# An antibody Fv against a bacterial SUI1-related protein

The target is a bacterial translation initiation factor SUI1-related protein.

Target sequence: MSKIVYSTDPALQKRCPRCKELEVSCTCAKAARVVEPPTVAKLRLEKSGRGGKTVTVIFDLPNDPAWLAELAGKLKKGCGVGGSAGEGRVEIQGDQREKLRELLPKLGFKTVKG

Starting Fv, with each chain numbered sequentially: VH: QVQLVQSGAEVKKPGSSVKVSCKASGGTFILYAFSWVRQAPGQGLEWMGWIQILDDITNYAQKFQGRVIITADESSNTAYMELNSLKSEDTAVYYCAKIDDNIIPLRGRPPIGALGIWGQGTMVTVSS VL: DIVLTQTPLSLPVSLGDQASISCRSSQSVLHSNGDTYLHWYLQKPGQSPKLLIYKVSNRFSGVPDRFSGSGSGTDFTLKISRVEAEDLGVYFCSQTDDSNYTTFGAGTKLELK

The two are predicted to dock like this:
Amino acid sequence: MSKIVYSTDPALQKRCPRCKELEVSCTCAKAARVVEPPTVAKLRLEKSGRGGKTVTVIFDLPNDPAWLAELAGKLKKGCGVGGSAGEGRVEIQGDQREKLRELLPKLGFKTVKG
Amino acid sequence: QVQLVQSGAEVKKPGSSVKVSCKASGGTFILYAFSWVRQAPGQGLEWMGWIQILDDITNYAQKFQGRVIITADESSNTAYMELNSLKSEDTAVYYCAKIDDNIIPLRGRPPIGALGIWGQGTMVTVSS
Amino acid sequence: DIVLTQTPLSLPVSLGDQASISCRSSQSVLHSNGDTYLHWYLQKPGQSPKLLIYKVSNRFSGVPDRFSGSGSGTDFTLKISRVEAEDLGVYFCSQTDDSNYTTFGAGTKLELK
């Protein structure tokens, strides 16, 4: 019991040049939302809150909450301190740059700047 | 450079257990992974298992599953291998070895790289 | 378990000879990530094994360039272009599969004629 529904909208008749499916049925755009891990980690020190506590920030990361949480979990555990993740960044308590320069390459970053 | 120093030789009776230590110096211990490998007299190398310390992941060779326990203590920078229910066939030199270029993936199982740095070995003799 | 078969088990040589040691696996050792975790170790008498070649063809730090590794699929070779006295000992190949199980070959003893 299938019913064919036709559309005269030209956008609904276009085919994806990569997968050859109709654009409305194409999953290439959904696959393009998959986070590609960055190869460069950028570090800086910041002062946190009114107490001025030092944090090490990894910034310009993909703003994917699940990915950031997984990264933050590994970084917190490897540095032995607390931290947070969000809005394209991970914050690690204290000046952890030396440990992060060792840890981040093991996590797949090719270059650590900062 | 990382160096691995193992505990001294042991003589054990059948049915007992042995716990061999492997103390690491240099580098950042929590980022390491170790394999344990043994060699019976005049024989080849036999892999027993490994540990990745950060994620506390262990994997054991099927032959040793249920008899071997591999652990690590971050406070002493020491990895351990305990082998239970010893038999005369367990007489061997036991090595710890650090995995070179160990990968710590965000997701999935880490691949085990080559064994770049080896301890000096610990002779364990099992005799009645 | 993946079985690694080394040939020969004993390889008598004269100093200056080229030596070639074979390691054949019972099934492909290509990891799902695209790498091949096939390695070579040398154990000199009374010593721990030392890494020579990792992932088929990469020389480990400090290993002379007379050592080279090659191969793919199930067939792998370690070559020594000019054997020196310090090269004598037992050579082991190893592999690690997708389940992170490691196996070793039985070894090849490189010894003087």

All structures and binding effects described here are predicted by computation, and none has been measured at the bench.

## The CDR loops and the target's helices

Round 1 combines heavy D55E in CDR-H2 with heavy I104L and R107W in CDR-H3, and predicted binding is reduced. Originally, heavy Asp55 forms a salt bridge with target Lys74, and heavy Arg107 forms another with target Glu70. Heavy Ile104 rests against target Lys74, Lys106 and Leu107, with a backbone-to-backbone hydrogen bond to Lys106. The variant cannot be placed reliably on the target. Tryptophan cannot make a salt bridge, but the other two substitutions also reshape contacting side chains, so none can be singled out. The starting design remains the current lead.

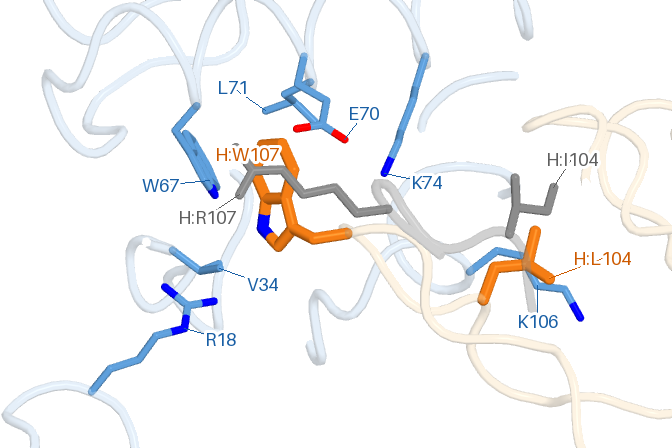
Heavy R107W and I104L near target Trp67, Glu70, Lys74 and Lys106, with old side chains in gray, new ones in orange and target residues in blue. Each close-up shows one of several predicted models, with close polar atoms joined by dashes; the description keeps to bonds found in a majority of the models.

Round 2 brings heavy L54F, heavy P111I and light S99W, which together are predicted to boost binding. Heavy Leu54 lies against target Lys77; phenylalanine keeps the backbone hydrogen bond there and spreads onto Lys74 and Gly78. In CDR-L3, light Ser99 has no stable contact, whereas tryptophan covers target Cys16, Pro17, Glu23, Cys26, Cys28 and Lys30. Heavy Ile111 only grazes the target, where proline made no lasting contact. The two aromatic rings plausibly help by burying more surface, though the binding pose also moves and credit cannot be divided. All three enter the current lead.

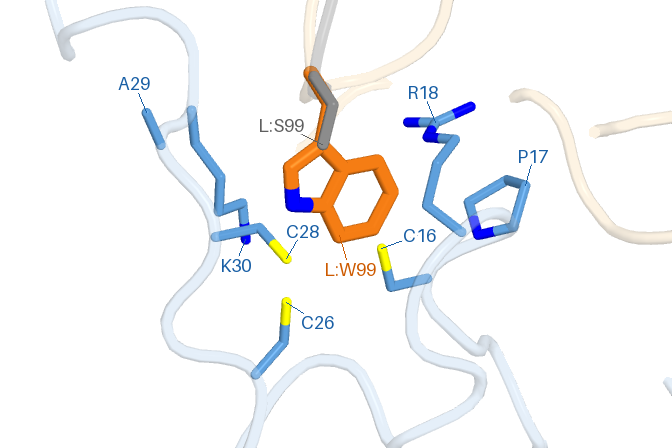
Light S99W beside target Cys16, Pro17, Cys26 and Cys28, with the old binder superimposed on the new pose.

Round 3 tries heavy L106Y in CDR-H3 and gives a large predicted loss. Heavy Leu106 nestles against Trp67, Glu70 and Leu71 on a target helix, and with tyrosine no dependable pose emerges. This largely hydrophobic patch probably suits a compact aliphatic group better than a long ring tipped with a hydroxyl. Leucine stays.

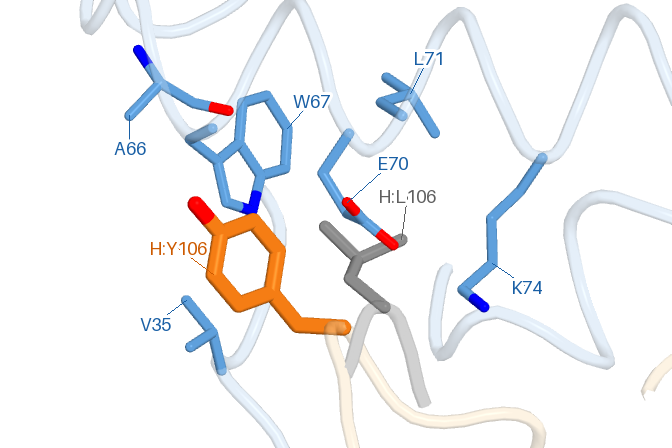
Heavy L106Y with target Trp67, Glu70, Leu71 and Lys74.

In round 4, heavy F54Q underperforms badly in silico. Heavy Phe54 covers target Lys74, Lys77 and Gly78, while the glutamine variant has no convincing placement. Glycine leaves a helix surface exposed, and lysine stems offer nonpolar carbon, so a flat ring is likely a better partner here than a flexible amide. The current lead keeps phenylalanine.

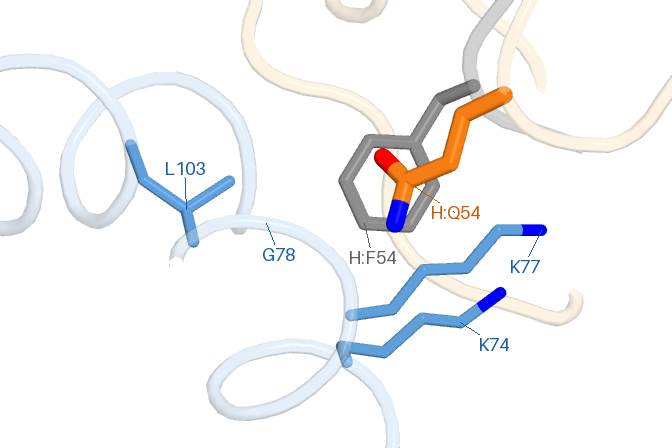
Heavy F54Q near target Lys74, Lys77, Gly78 and Leu103, with the variant overlaid on the earlier design's pose.

Round 5 shortens a CDR-H3 side chain with heavy I104V, and this is predicted to diminish binding. Both residues make the backbone hydrogen bond to target Lys106 and touch Leu107, so the contacts do not explain the difference. Having one carbon fewer may simply loosen the fit. Isoleucine is retained.

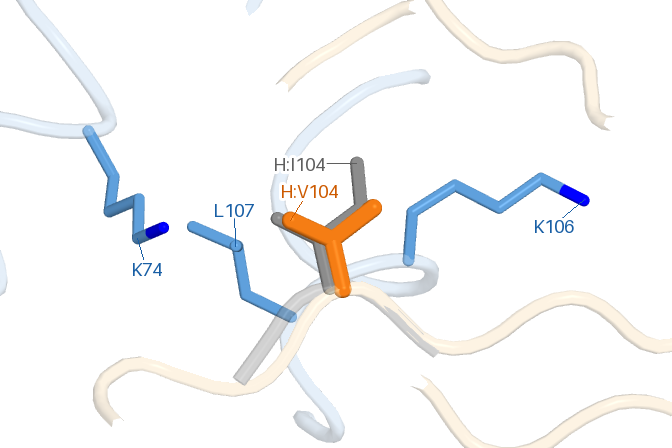
Heavy I104V alongside target Lys74, Lys106 and Leu107.

## CDR-H3 and its neighboring loops

Round 6 makes the single substitution heavy P105G, for a predicted gain. Proline leans on target Ala32, whereas glycine hydrogen-bonds through its backbone to target Arg18. The Fv also repositions: heavy Ile57 and Asn59 reach target Pro17, and the heavy Thr58 backbone bonds to target Lys20, while heavy Arg109 leaves target Ala29, Lys30 and Ala32. Removing proline's rigid ring probably lets CDR-H3 settle so that both heavy loops engage this target loop. Glycine joins the current lead.

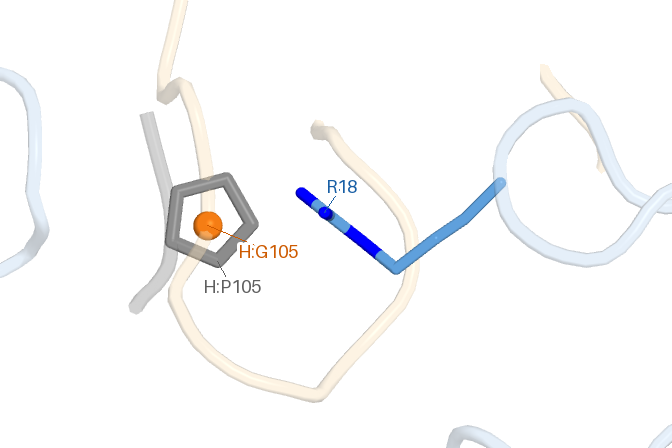
Heavy P105G and target Arg18, with the old binder superimposed on the new pose.

With heavy N59L, heavy N102I and light Y101R in round 7, predicted binding is reduced. Heavy Leu59 touches target Pro17 just as asparagine does, and heavy position 102 only brushes target Lys106 with either side chain. Light Arg101 preserves tyrosine's contacts with target Lys14 and the Arg15 backbone and adds a salt bridge to Glu23, but it puts positive charge beside Lys14. Meanwhile, heavy Arg107 loses target Asp64 and Trp67. Those costs may outweigh the new contacts, and the set is dropped.

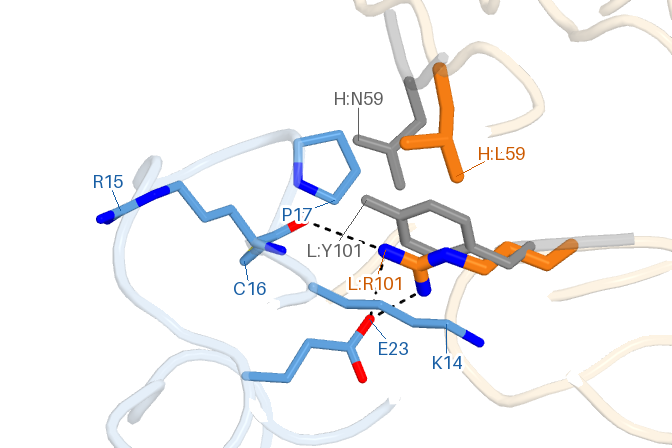
Light Y101R and heavy N59L near target Lys14, Arg15, Pro17 and Glu23.

Round 8 takes just heavy N102I and light Y101R, and again underperforms in silico, so the leucine at heavy 59 is not needed for a loss. This time heavy Ile102 lies against target Lys106, Leu107 and Gly108. Light Arg101 again pairs with target Glu23 while crowding Lys14, but lacks tyrosine's bond to Arg15, and heavy Gly105 loses its bond to target Arg18. Extra contact in one place evidently need not improve the whole. The current lead stands.

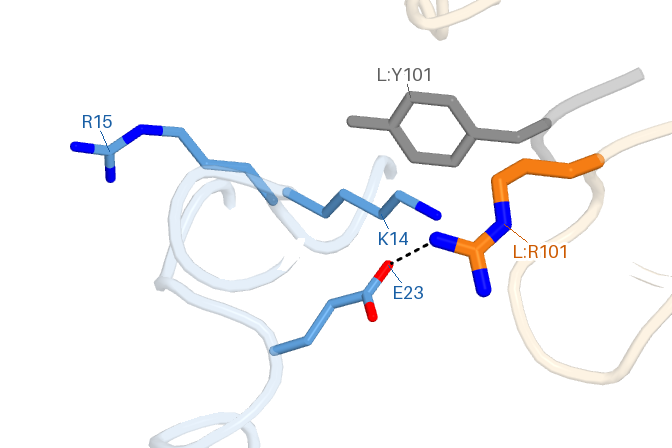
Light Y101R with target Lys14, Arg15 and Glu23.

Round 9 pairs heavy L106H with heavy G108T, and predicted binding is sharply reduced. In the current lead, heavy Leu106 touches target Trp67, Glu70, Leu71 and Lys74, and the heavy Gly108 backbone bonds to target Arg18. The variant's position on the target is uncertain. Histidine brings polarity to a greasy patch, and branched threonine restricts the backbone, so either could be responsible. Neither is kept.

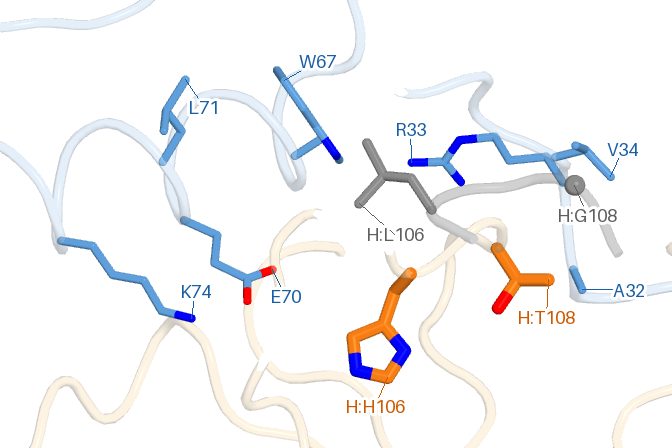
Heavy L106H and G108T near target Ala32, Val34, Trp67, Leu71 and Lys74.

Round 10 couples heavy Q52E in CDR-H2 with light Y101R, and predicted binding is improved. Light Arg101 gives up tyrosine's contacts with target Lys14 and Arg15 for the Glu23 salt bridge, still near the like charge of Lys14. Heavy position 52 makes no lasting contact before or after, though glutamate may suit this lysine-rich target at longer range. Elsewhere, heavy Asn102 gains a hydrogen bond to target Lys106, light Asp1 pairs with target Lys14, and heavy Trp50 meets target Pro17, while heavy Gly105 releases target Arg18. The contrast with round 8 could reflect adding glutamate, keeping asparagine, or both. The pair is carried into the current lead.

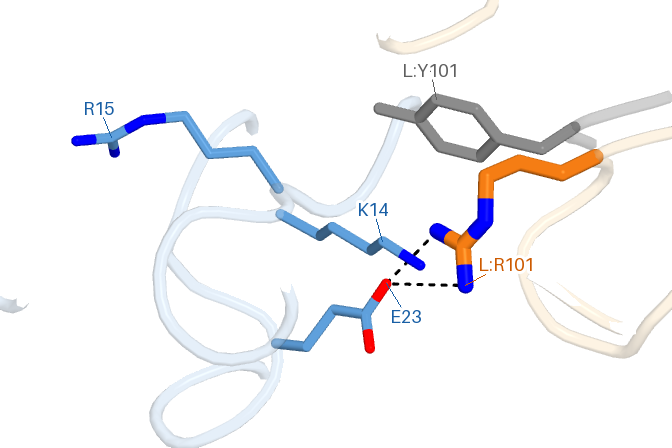
Light Y101R shown against target Lys14, Arg15 and Glu23.

## Along CDR-H3

Round 11 introduces heavy N102I and R109P, giving a predicted loss. Isoleucine replaces heavy Asn102's hydrogen bond to target Lys106 with a glancing contact, and heavy Leu31 and Ile103 also slip off that lysine. Proline keeps heavy Arg109's contacts with target Cys16 and Pro17 and adds Ala29. The weakened hold on target Lys106 is a plausible cause, although proline may also strain the loop. Both are set aside.

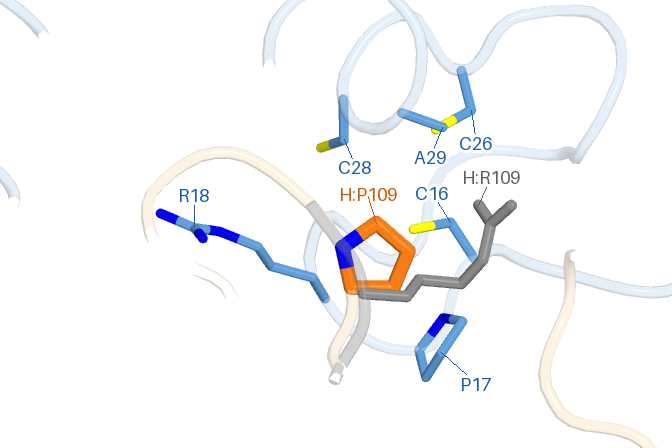
Heavy R109P near target Cys16, Pro17, Cys28 and Ala29.

Round 12 tests heavy I103T alone, which is predicted to diminish binding severely. Heavy Ile103 sits on target Lys106, Leu107 and Gly108, at the end of a helix. Threonine holds no stable contact, and heavy Leu106 also loses target Lys74. Since both side chains are beta-branched, isoleucine's extra nonpolar bulk is probably what secures this stretch. It stays in the current lead.

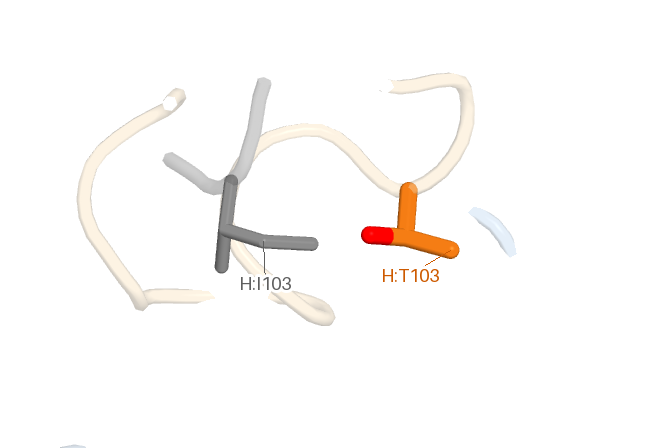
Heavy I103T, with the old binder superimposed on the new pose and no target residue near enough to draw.

In round 13, heavy N102I and R109P return with light T102I, and the trio underperforms in silico. Light position 102 stays clear of the target with either residue. Heavy Pro109 now touches target Cys28 in place of Cys16 and Pro17. Once more, heavy position 102 loses its hydrogen bond to target Lys106, and heavy Ile103 loses contact with that lysine. N102I accompanies a predicted loss in rounds 7, 8, 11 and 13, which is suggestive, but in none does it act alone. The current lead is unchanged.

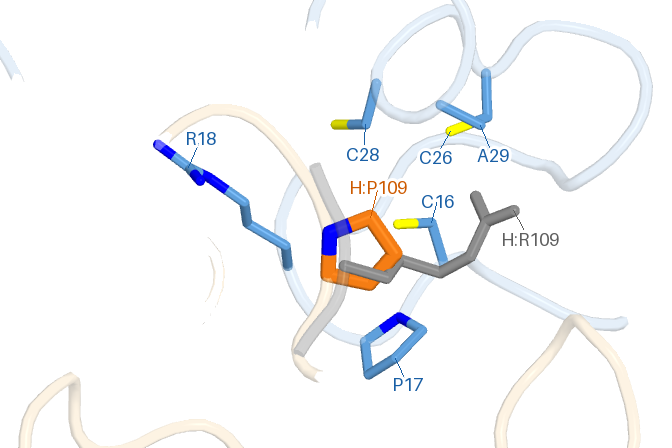
Heavy R109P among target Cys16, Pro17, Cys26 and Cys28.

Round 14 is heavy G108W, and the result is a steep predicted loss. Tryptophan preserves glycine's backbone bond to target Arg18 and adds contacts with Cys16, Cys28 and Ala29. However, heavy Ile104 loses target Lys74, heavy Leu106 loses its backbone bond to target Arg18, and heavy Arg107 leaves target Trp67. The loop seems to need glycine's small size or flexibility to seat its other residues, which would also fit round 9. Glycine remains.

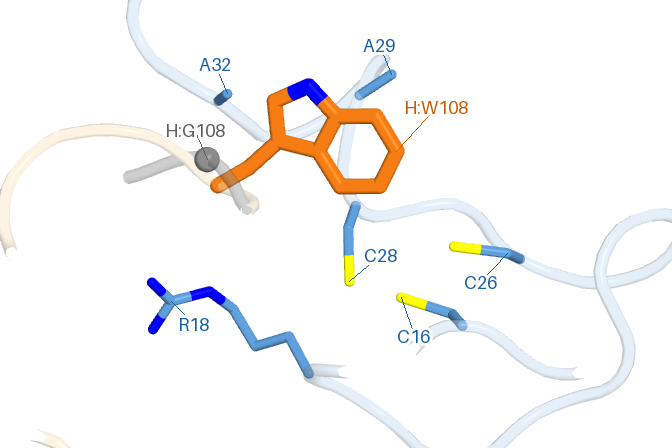
Heavy G108W beside target Cys16, Arg18, Cys28 and Ala29.

## CDR-H1 and CDR-H2

Round 15 combines heavy L31M, I57V and T58I, and predicted binding is greatly reduced. In the current lead, heavy Leu31 touches target Glu102 and Lys106, heavy Ile57 covers target Pro17 and Arg18, and the heavy Thr58 backbone bonds to target Lys20. No trustworthy pose is found for the variant. These modest-looking substitutions may disturb two separate patches at once, but their effects cannot be separated. None is adopted.

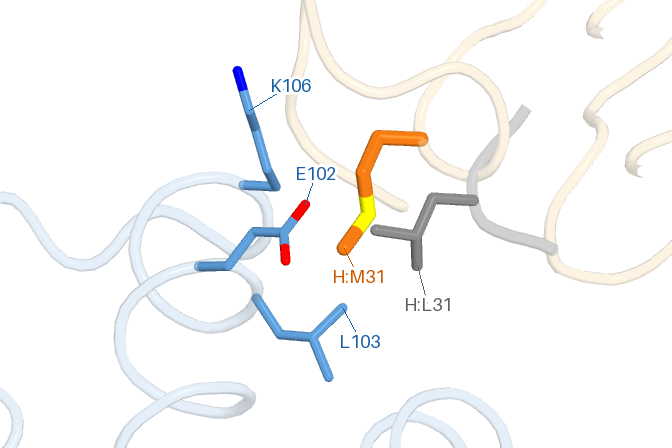
Heavy L31M near target Glu102, Leu103 and Lys106.

## The whole interface

The best design is the one from round 10, carrying heavy Q52E, L54F, P105G and P111I with light S99W and Y101R. It far outperforms the starting Fv in silico, and its interface is predicted with confidence.

Its sequence: VH: QVQLVQSGAEVKKPGSSVKVSCKASGGTFILYAFSWVRQAPGQGLEWMGWIEIFDDITNYAQKFQGRVIITADESSNTAYMELNSLKSEDTAVYYCAKIDDNIIGLRGRPIIGALGIWGQGTMVTVSS VL: DIVLTQTPLSLPVSLGDQASISCRSSQSVLHSNGDTYLHWYLQKPGQSPKLLIYKVSNRFSGVPDRFSGSGSGTDFTLKISRVEAEDLGVYFCSQTDDWNRTTFGAGTKLELK

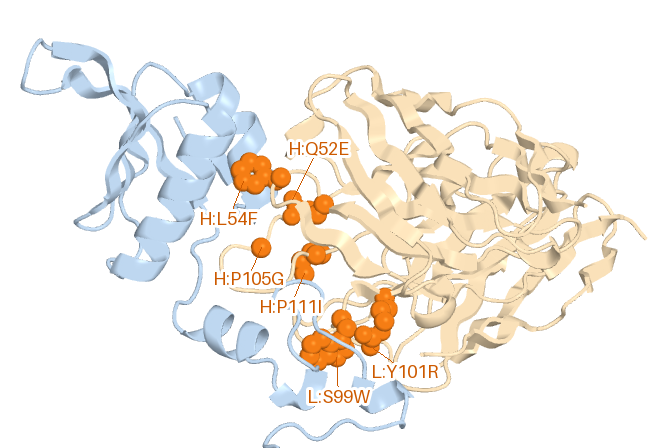
The whole final complex, with the target in pale blue, the binder in pale orange and side chains that differ from the start as orange spheres.

On the target's helices, the predictions favor well-fitted hydrophobic side chains: phenylalanine at heavy 54 over target Lys74, Lys77 and Gly78, isoleucines at heavy 103 and 104 against target Lys106 and Leu107, and leucine at heavy 106 against target Trp67 and Leu71. Around the target's Cys16 to Arg18 loop, they favor glycines at heavy 105 and 108, with CDR-H3 backbone bonds to Arg18. Tryptophan at light 99 covers the nearby target cysteines, though it is never tested alone.

Polar pairs complete the modelled interface, with less direct evidence for each: heavy Asp55 with target Lys74, heavy Asn102 with target Lys106, heavy Arg107 with target Asp64, and light Arg101 with target Glu23.

The predictions argue against polar replacements at heavy 54, 103 and 106, a shorter side chain at heavy 104, bulk at heavy 108 and, more tentatively, isoleucine at heavy 102. They favor added contact where it leaves the hydrophobic residues of CDR-H3 seated on the target's helices.